An isoleucine at the very end of the target chain stood out in this site, lodged between two binding loops and the framework of a 122-residue nanobody. The target was an antitoxin VbhA domain-containing protein from Eubacteriales, and the rest of the site lay mostly on helices, where isoleucines were flanked by glutamates and lysines.

Target sequence: MIGISQNTKLEIAVEIMAAKIAKTSKEGYTINDEKMQQLIKERNEMYIGNEDIINKIIKEYGSEIKRDYNNI

Starting nanobody: EVKLVESGGGLVQPGGSLRLSCAASGFTSGIFRMAWYRQTPGKQRDLVADILIGGRTNYGDSVKGRFTISRDNTKNTVYLQMNSLKPEDTAVYYCTATSRDDDDSLSLEESWGQGTQVTVSS

Predicted starting complex, target first:
Amino acid sequence: MIGISQNTKLEIAVEIMAAKIAKTSKEGYTINDEKMQQLIKERNEMYIGNEDIINKIIKEYGSEIKRDYNNI
Amino acid sequence: EVKLVESGGGLVQPGGSLRLSCAASGFTSGIFRMAWYRQTPGKQRDLVADILIGGRTNYGDSVKGRFTISRDNTKNTVYLQMNSLKPEDTAVYYCTATSRDDDDSLSLEESWGQGTQVTVSS
């Protein structure tokens, strides 16, 4: 049938990454912390099309964010 | 079994309104995106609106300002409020949901409802 487009996959990853960065900031981490710096690096890699990073974002951060936003 | 059930379609005069609903069930891996697409005979399905896990929404250019997508997280249900309907909005409207499959978060799966007809005619 109709499959998911690469653009749709990227939009999902973008939303997940934004939520992960926001959650991490609310936990008290700042730009000076290695955890936050790593997330920003991964976000940059996502935007340049690094498929391995996009898949990591969806797999790892997607599961974590799903638990926070209810089961939708 | 995963299932998407659309409702709310029908016949309406130009300038009228309809509210479509899409109830999702059976998605144990959670849903990252729900969307409405529409299709007229002989054409590709077009994105009408979507809503992502964090609440961000997108709209097709031809429906901006007239249609609103919303979500009831407690019921796994999305709605499409369609105002100021035009004959050009006549189509079969499909609900979709994008989720991770059971096996591996590296694979995203898109599920589709059976569609509901919206007809805008004087």

Structures and outcomes alike came from computer predictions, not measurements. Each step was compared with the parent, the best design up to that point. Mutated positions belong to the binder, and the residues they touched belong to the target.

## Step 1: G54S+R100Q

Gly54 in CDR2 hydrogen-bonded to target Glu15 through its backbone. Arg100 in CDR3 bonded to Ser63 and the Ile58 backbone, close to the positive Lys66. Variant G54S+R100Q was predicted to enhance affinity and became the parent. Ser54 added a hydrogen bond to Glu15, while Gln100 kept arginine's bonds without its charge. The added bond, relief of repulsion or both probably helped.

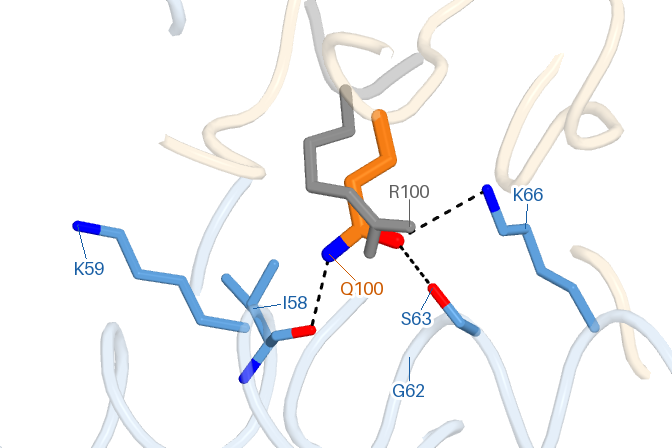
R100Q, with the old side chain gray, the new one orange, and target residues including Ile58, Ser63 and Lys66 blue. Here and below, any dashes link polar atoms that lie close in one sampled model; the description keeps to bonds found in a majority of the models.

## Step 2: T28W+L52H

Thr28 in CDR1 had no lasting contact, while Leu52 in CDR2 rested against target Glu15. With T28W+L52H, engagement was expected to be severely impaired. The variant could not be placed reliably, so its contacts offered no explanation.

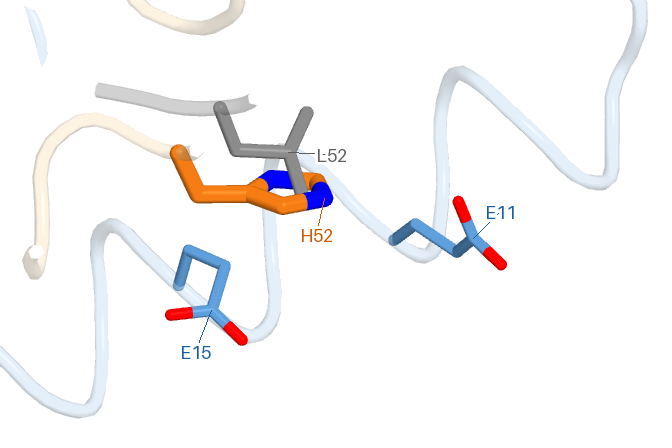
L52H beside target Glu11 and Glu15.

## Step 3: I31Q+F32Y

In CDR1, Ile31 grazed target Asn70, and Phe32 sat among Ile12, Ile16, Gly62 and Lys66. I31Q+F32Y greatly weakened predicted binding, leaving no dependable model of the complex. Both mutations added polarity, and burying a hydroxyl among isoleucines may have been costly.

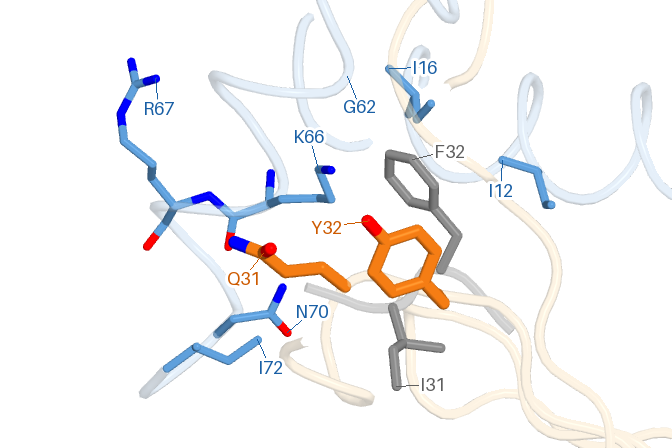
I31Q+F32Y laid onto the parent's pose, near target Ile12, Ile16, Lys66 and Asn70.

## Step 4: F27M+R33T

Phe27 in CDR1 lacked a regular partner, whereas Arg33 lay against target Thr8 and Ile12. Variant F27M+R33T was computed to lower affinity sharply. Its placement was uncertain, though threonine was plausibly too short to cover the same surface as arginine.

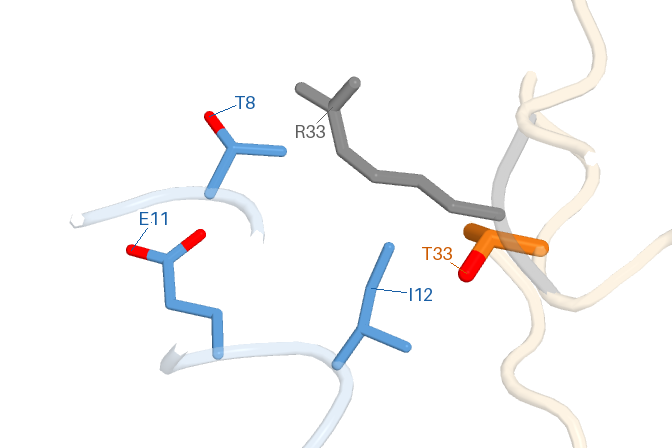
R33T beside target Thr8, Glu11 and Ile12.

## Step 5: M34T+I53Y

Met34 in CDR1 made no consistent contact, and Ile53 in CDR2 touched target Lys66 and Tyr69. Once the binder took on M34T+I53Y, its predicted engagement improved, and both mutations were carried forward. Tyr53 kept Tyr69, and Thr34 only brushed the terminal Ile72, but binder Ala24 and Ile31 now packed against that isoleucine. A better seat for the target's tail may explain the gain.

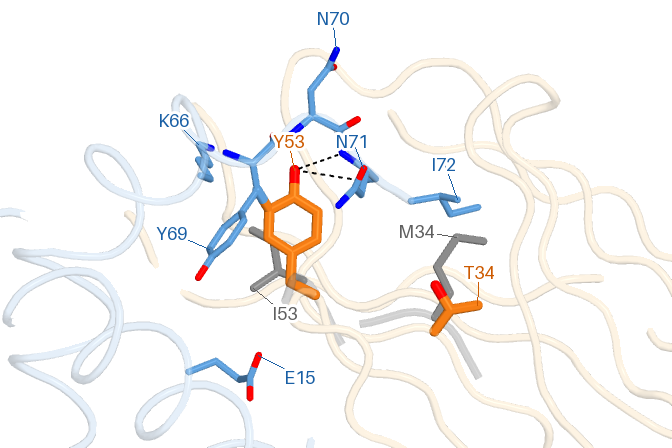
M34T+I53Y near target Lys66, Tyr69 and Ile72.

## Step 6: S29Q+Y53L+T98Y

Across the three loops, Ser29 touched target Lys66, Tyr53 touched Tyr69, and Thr98 touched Ile12. S29Q+Y53L+T98Y impaired modelled binding. Leu53 still reached Tyr69, but Gln29 merely skimmed the target and Tyr98 traded Ile12 for Ile4. Binder Arg56 also lost a salt bridge to Glu15, suggesting that the disturbance spread beyond the mutated sites.

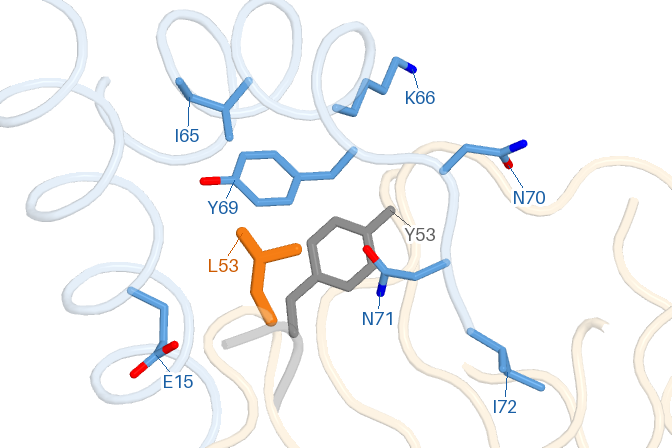
Y53L near target Glu15, Lys66 and Tyr69.

## Step 7: L106Y+S107K

In CDR3, Leu106 leaned on target Lys59, which Ser107 just reached. Variant L106Y+S107K was predicted to lower affinity. Tyr106 kept Lys59 and added Asn55, while Lys107 found no stable partner. The contacts gave no clear cause, although a positive charge near Lys59 may have been unfavorable.

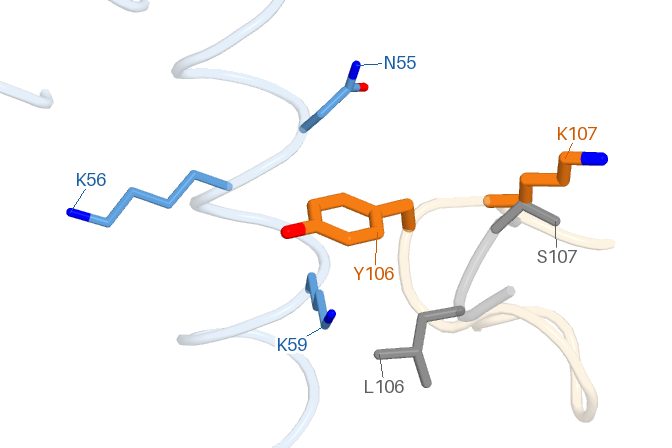
L106Y+S107K near target Asn55, Lys56 and Lys59, with the parent laid onto the new pose.

## Step 8: S29W+Y53T

Ser29 lay against target Lys66, and Tyr53 against Tyr69. With S29W+Y53T, engagement was expected to weaken. The binder shifted: Trp29 packed against and hydrogen-bonded to Asn70, while Thr53 made only glancing contacts. Binder Ala24, Ile31 and Arg71 all released Ile72, which probably outweighed the new interactions.

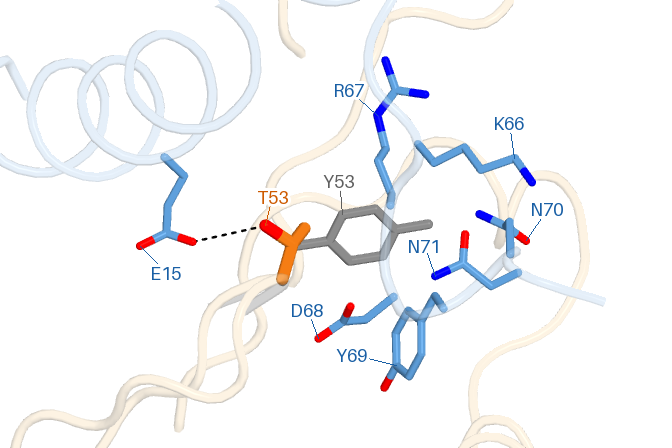
Y53T near target Glu15, Arg67, Asp68 and Tyr69.

## Step 9: T34I+Q100L

Thr34 grazed target Ile72. Gln100 hydrogen-bonded to Ile58, Ser63 and Lys66 and lay over Gly62. T34I+Q100L was worth a look because it left predicted binding about the same, and the parent was retained. Ile34 packed against Ile72 as binder Ala24 and Val78 lost it, and Leu100 covered Gly62, Ser63 and Lys66. Nonpolar packing may have offset the missing hydrogen bonds.

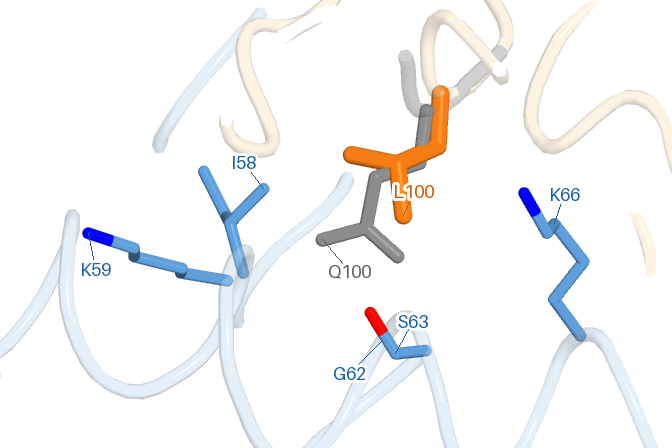
Q100L beside target Ile58, Gly62, Ser63 and Lys66.

## Step 10: I31W+T34S

Ile31 shared a backbone hydrogen bond with target Asn71 and packed against Ile72, which Thr34 touched lightly. Variant I31W+T34S was computed to be strongly affinity-lowering. Trp31 only brushed Tyr69, Ser34 had no partner, and binder Ala24, Arg71 and Asn73 lost contacts with the tail. The bulky indole may have displaced that segment.

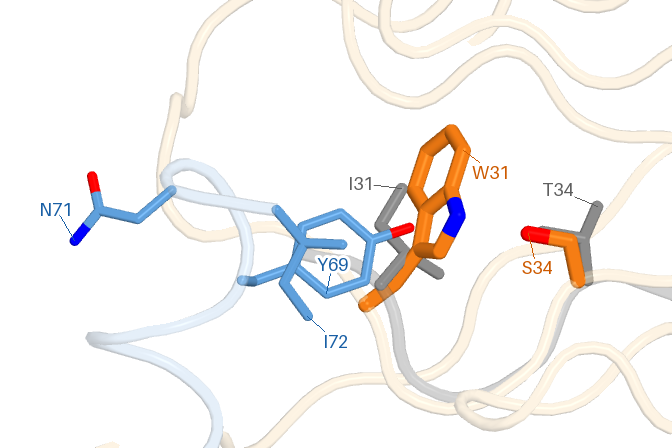
I31W+T34S near target Tyr69, Asn71 and Ile72.

## Step 11: F32Q+R56W

Phe32 covered target Ile12, Ile16 and Gly62, while Arg56 in CDR2 formed a salt bridge with Glu15. When the binder took on F32Q+R56W, its modelled engagement was impaired. Gln32 retained only Ile12, and Trp56 scarcely reached Glu15. Losing either the hydrophobic cover or the charge pair could account for this.

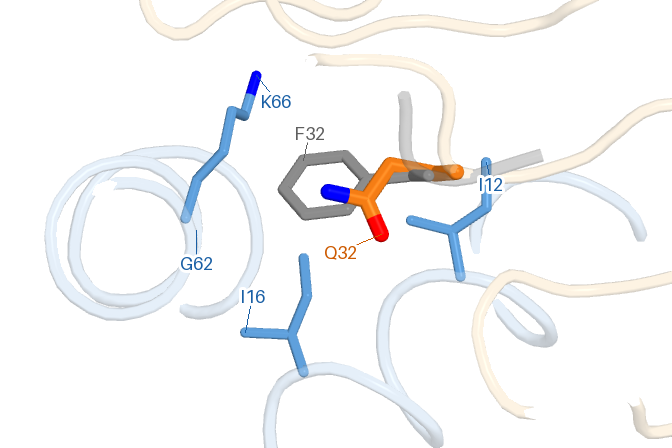
F32Q among target Ile12, Ile16, Gly62 and Lys66.

## Step 12: F32W+Y53I+Q100Y

Phe32 occupied the patch around target Ile12, Tyr53 touched Tyr69, and Gln100 bonded along the helix from Ile58 to Lys66. F32W+Y53I+Q100Y improved predicted binding and became the parent. Trp32 kept phenylalanine's contacts and extended to Lys66 and Tyr69, while the restored Ile53 stayed on Tyr69. Tyr100 preserved the bonds to the Ile58 and Ser63 backbones and added packing against Ile58. The larger aromatics probably filled the site more completely.

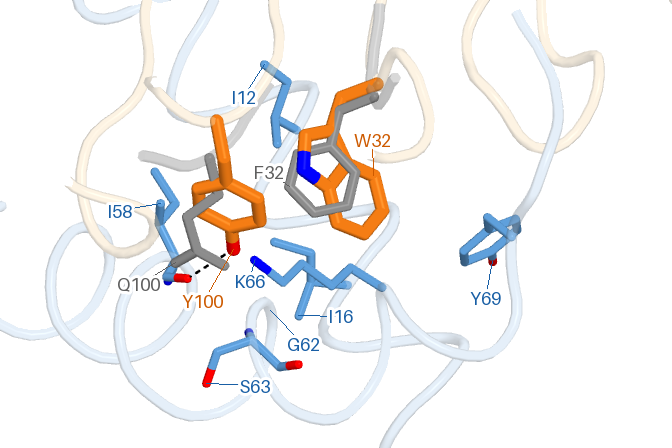
F32W+Q100Y among target Ile12, Ile16, Ile58, Lys66 and Tyr69.

## Step 13: S105E+E110S

In CDR3, Ser105 had no persistent contact, and Glu110 rested on target Ile4. Variant S105E+E110S was predicted to enhance affinity and was carried forward. Glu105 made a backbone hydrogen bond to Lys66, and Ser110 largely withdrew from Ile4. Binder Phe27 gained Asn70 and Asn71, and binder Gly30 paired backbones with Tyr69. Moving a negative charge toward the target's lysines may have helped, as may the closer fit of CDR1.

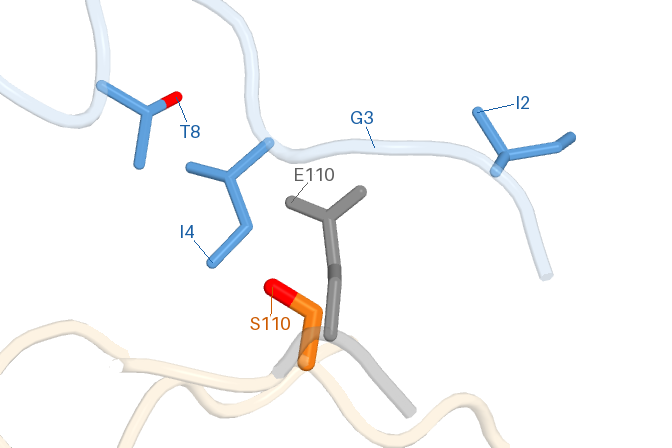
E110S near target Ile2, Ile4 and Thr8.

## Step 14: W32F+I53R+E109Y

Trp32 now spanned target Ile12, Glu15, Ile16, Ile65 and Tyr69. Ile53 touched Glu15 and Tyr69, and Glu109 in CDR3 grazed Ile4. With W32F+I53R+E109Y, engagement was expected to fall steeply. Phe32 held only Ile12 and Ile16, Arg53 kept Tyr69, and Tyr109 stayed peripheral. Reduced packing was a likely cost, and binder Asp50 also approached the similarly charged Glu11.

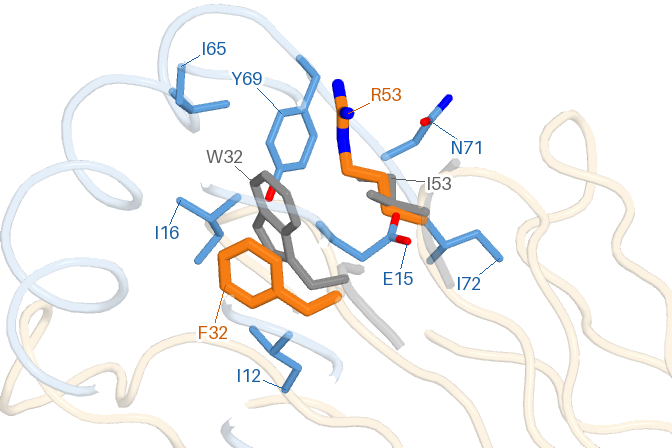
W32F+I53R near target Ile12, Glu15, Ile16 and Tyr69.

## Step 15: I53R+L106G

Ile53 sat against target Glu15 and Tyr69, and Leu106 against Lys59. I53R+L106G severely impaired computed binding. Arg53 hydrogen-bonded to both of isoleucine's partners, but Gly106 hardly met the target and CDR1 lost contacts. The new bonds apparently could not repay the lost packing, and glycine may also have loosened CDR3.

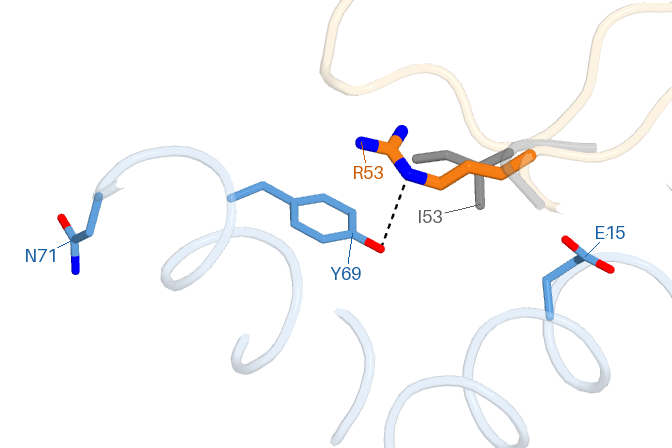
I53R beside target Glu15, Tyr69 and Asn71.

## Step 16: I53V+E105T

Ile53 bridged target Glu15 and Tyr69, while Glu105 bonded to Lys66. Variant I53V+E105T was predicted to lower affinity greatly. The shorter Val53 reached only Tyr69, and Thr105 just skimmed Lys59. Binder Ser29 also left Lys66, so a looser hold on both Glu15 and Lys66 was a plausible cause.

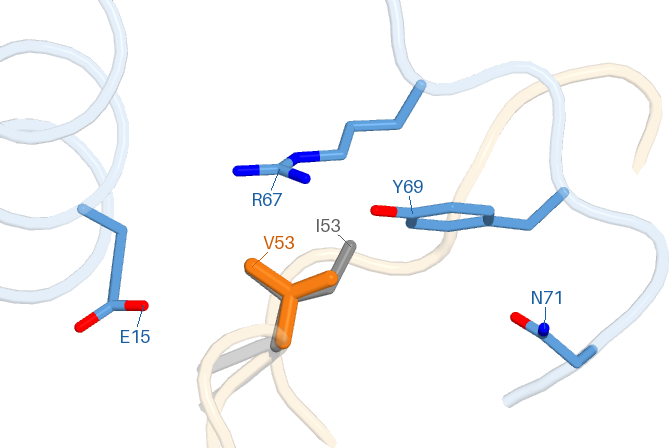
I53V near target Glu15, Arg67 and Tyr69.

## Step 17: I53L+E105R+L108F

Ile53 touched target Glu15 and Tyr69, Glu105 held Lys66, and Leu108 in CDR3 nestled against Ile12 and Ile58. When the binder took on I53L+E105R+L108F, predicted engagement dropped sharply, and no trustworthy pose emerged. Charge reversal near the lysines or crowding by phenylalanine could have contributed.

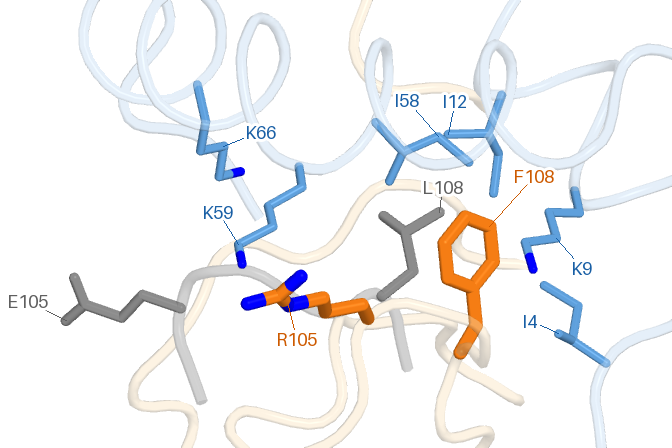
E105R+L108F near target Ile12, Ile58, Lys59 and Lys66.

## Step 18: W32F+L106W

Trp32 stretched from target Ile12 to Tyr69, and Leu106 lay on Lys59. W32F+L106W greatly weakened modelled binding. Trp106 kept Lys59, but Phe32 exchanged Glu15, Ile65 and Tyr69 for Gly62 and Lys66, and binder Asp50 again neared Glu11. Together with step 14, this suggested a preference for Trp32, though neither step isolated it.

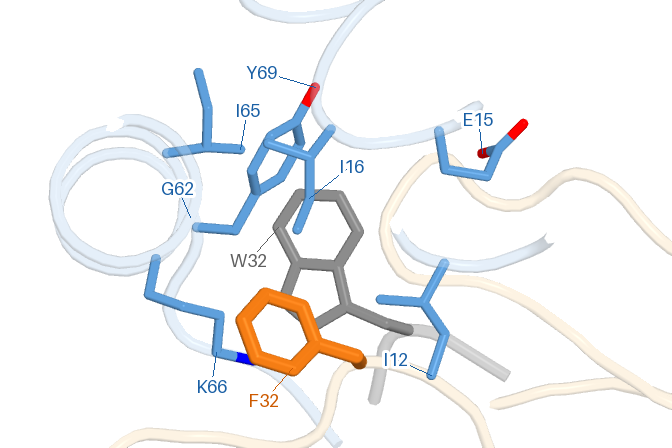
W32F among target Ile12, Ile16, Ile65 and Tyr69.

## Step 19: F27T+L106I

Phe27 packed against target Asn70 and Asn71, and Leu106 against Lys59. Variant F27T+L106I was computed to be strongly affinity-lowering. Ile106 retained Lys59, but Thr27 lost contact, and binder Gly30 and Ile31 gave up their backbone bonds to the tail. The phenyl ring may have supported that pairing.

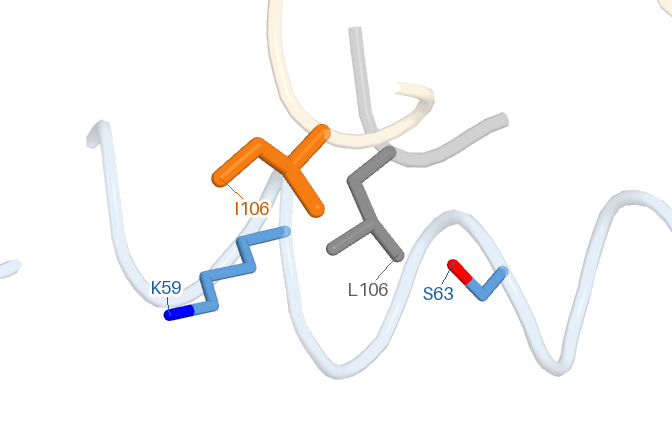
L106I beside target Lys59 and Ser63.

## The resulting design

The best design came from step 13 and was predicted to bind far better than the start. It carried F32W+M34T+G54S+R100Y+S105E+E110S, and its interface was modelled with confidence.

Final nanobody: EVKLVESGGGLVQPGGSLRLSCAASGFTSGIWRTAWYRQTPGKQRDLVADILISGRTNYGDSVKGRFTISRDNTKNTVYLQMNSLKPEDTAVYYCTATSYDDDDELSLESSWGQGTQVTVSS

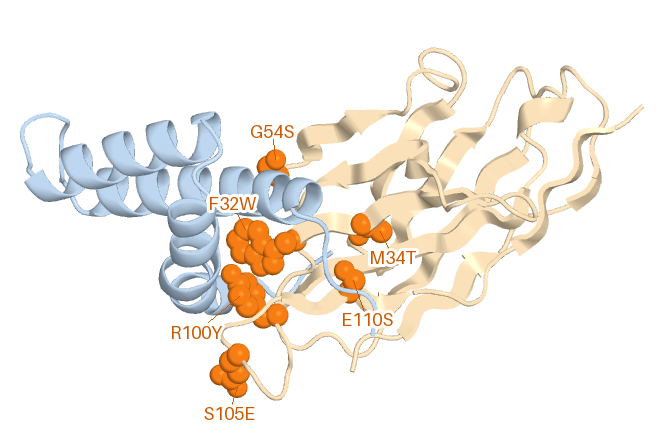
The final complex, with the target pale blue, the binder pale orange, and side chains that differ from the start as orange spheres.

## What the predictions favored

Because mutations always came in groups, preferences at single positions remained inferences. On the target's helices, the predictions favored large aromatics: binder Trp32 over Ile12, Ile16 and Ile65, and binder Tyr100 along Ile58 to Lys66, supported by the binder's Arg33, Leu106 and Leu108.

The target's tail, Tyr69 to Ile72, was best held by the binder's hydrophobic Phe27, Ile31 and Ile53, with backbone pairing from CDR1 and framework packing around Ile72. Target Glu11 and Glu15 suited the binder's hydrogen-bond donors Ser54 and Asn58 and its positive Arg56, while the lysine-bearing helix suited a neutral residue at binder position 100 and an acidic one at 105.

Changes to avoid in the binder included positive charges near the target's lysines, a smaller or more polar residue at 32, tryptophan at 31, arginine at 53, and trading away the hold on the target's tail for contacts elsewhere.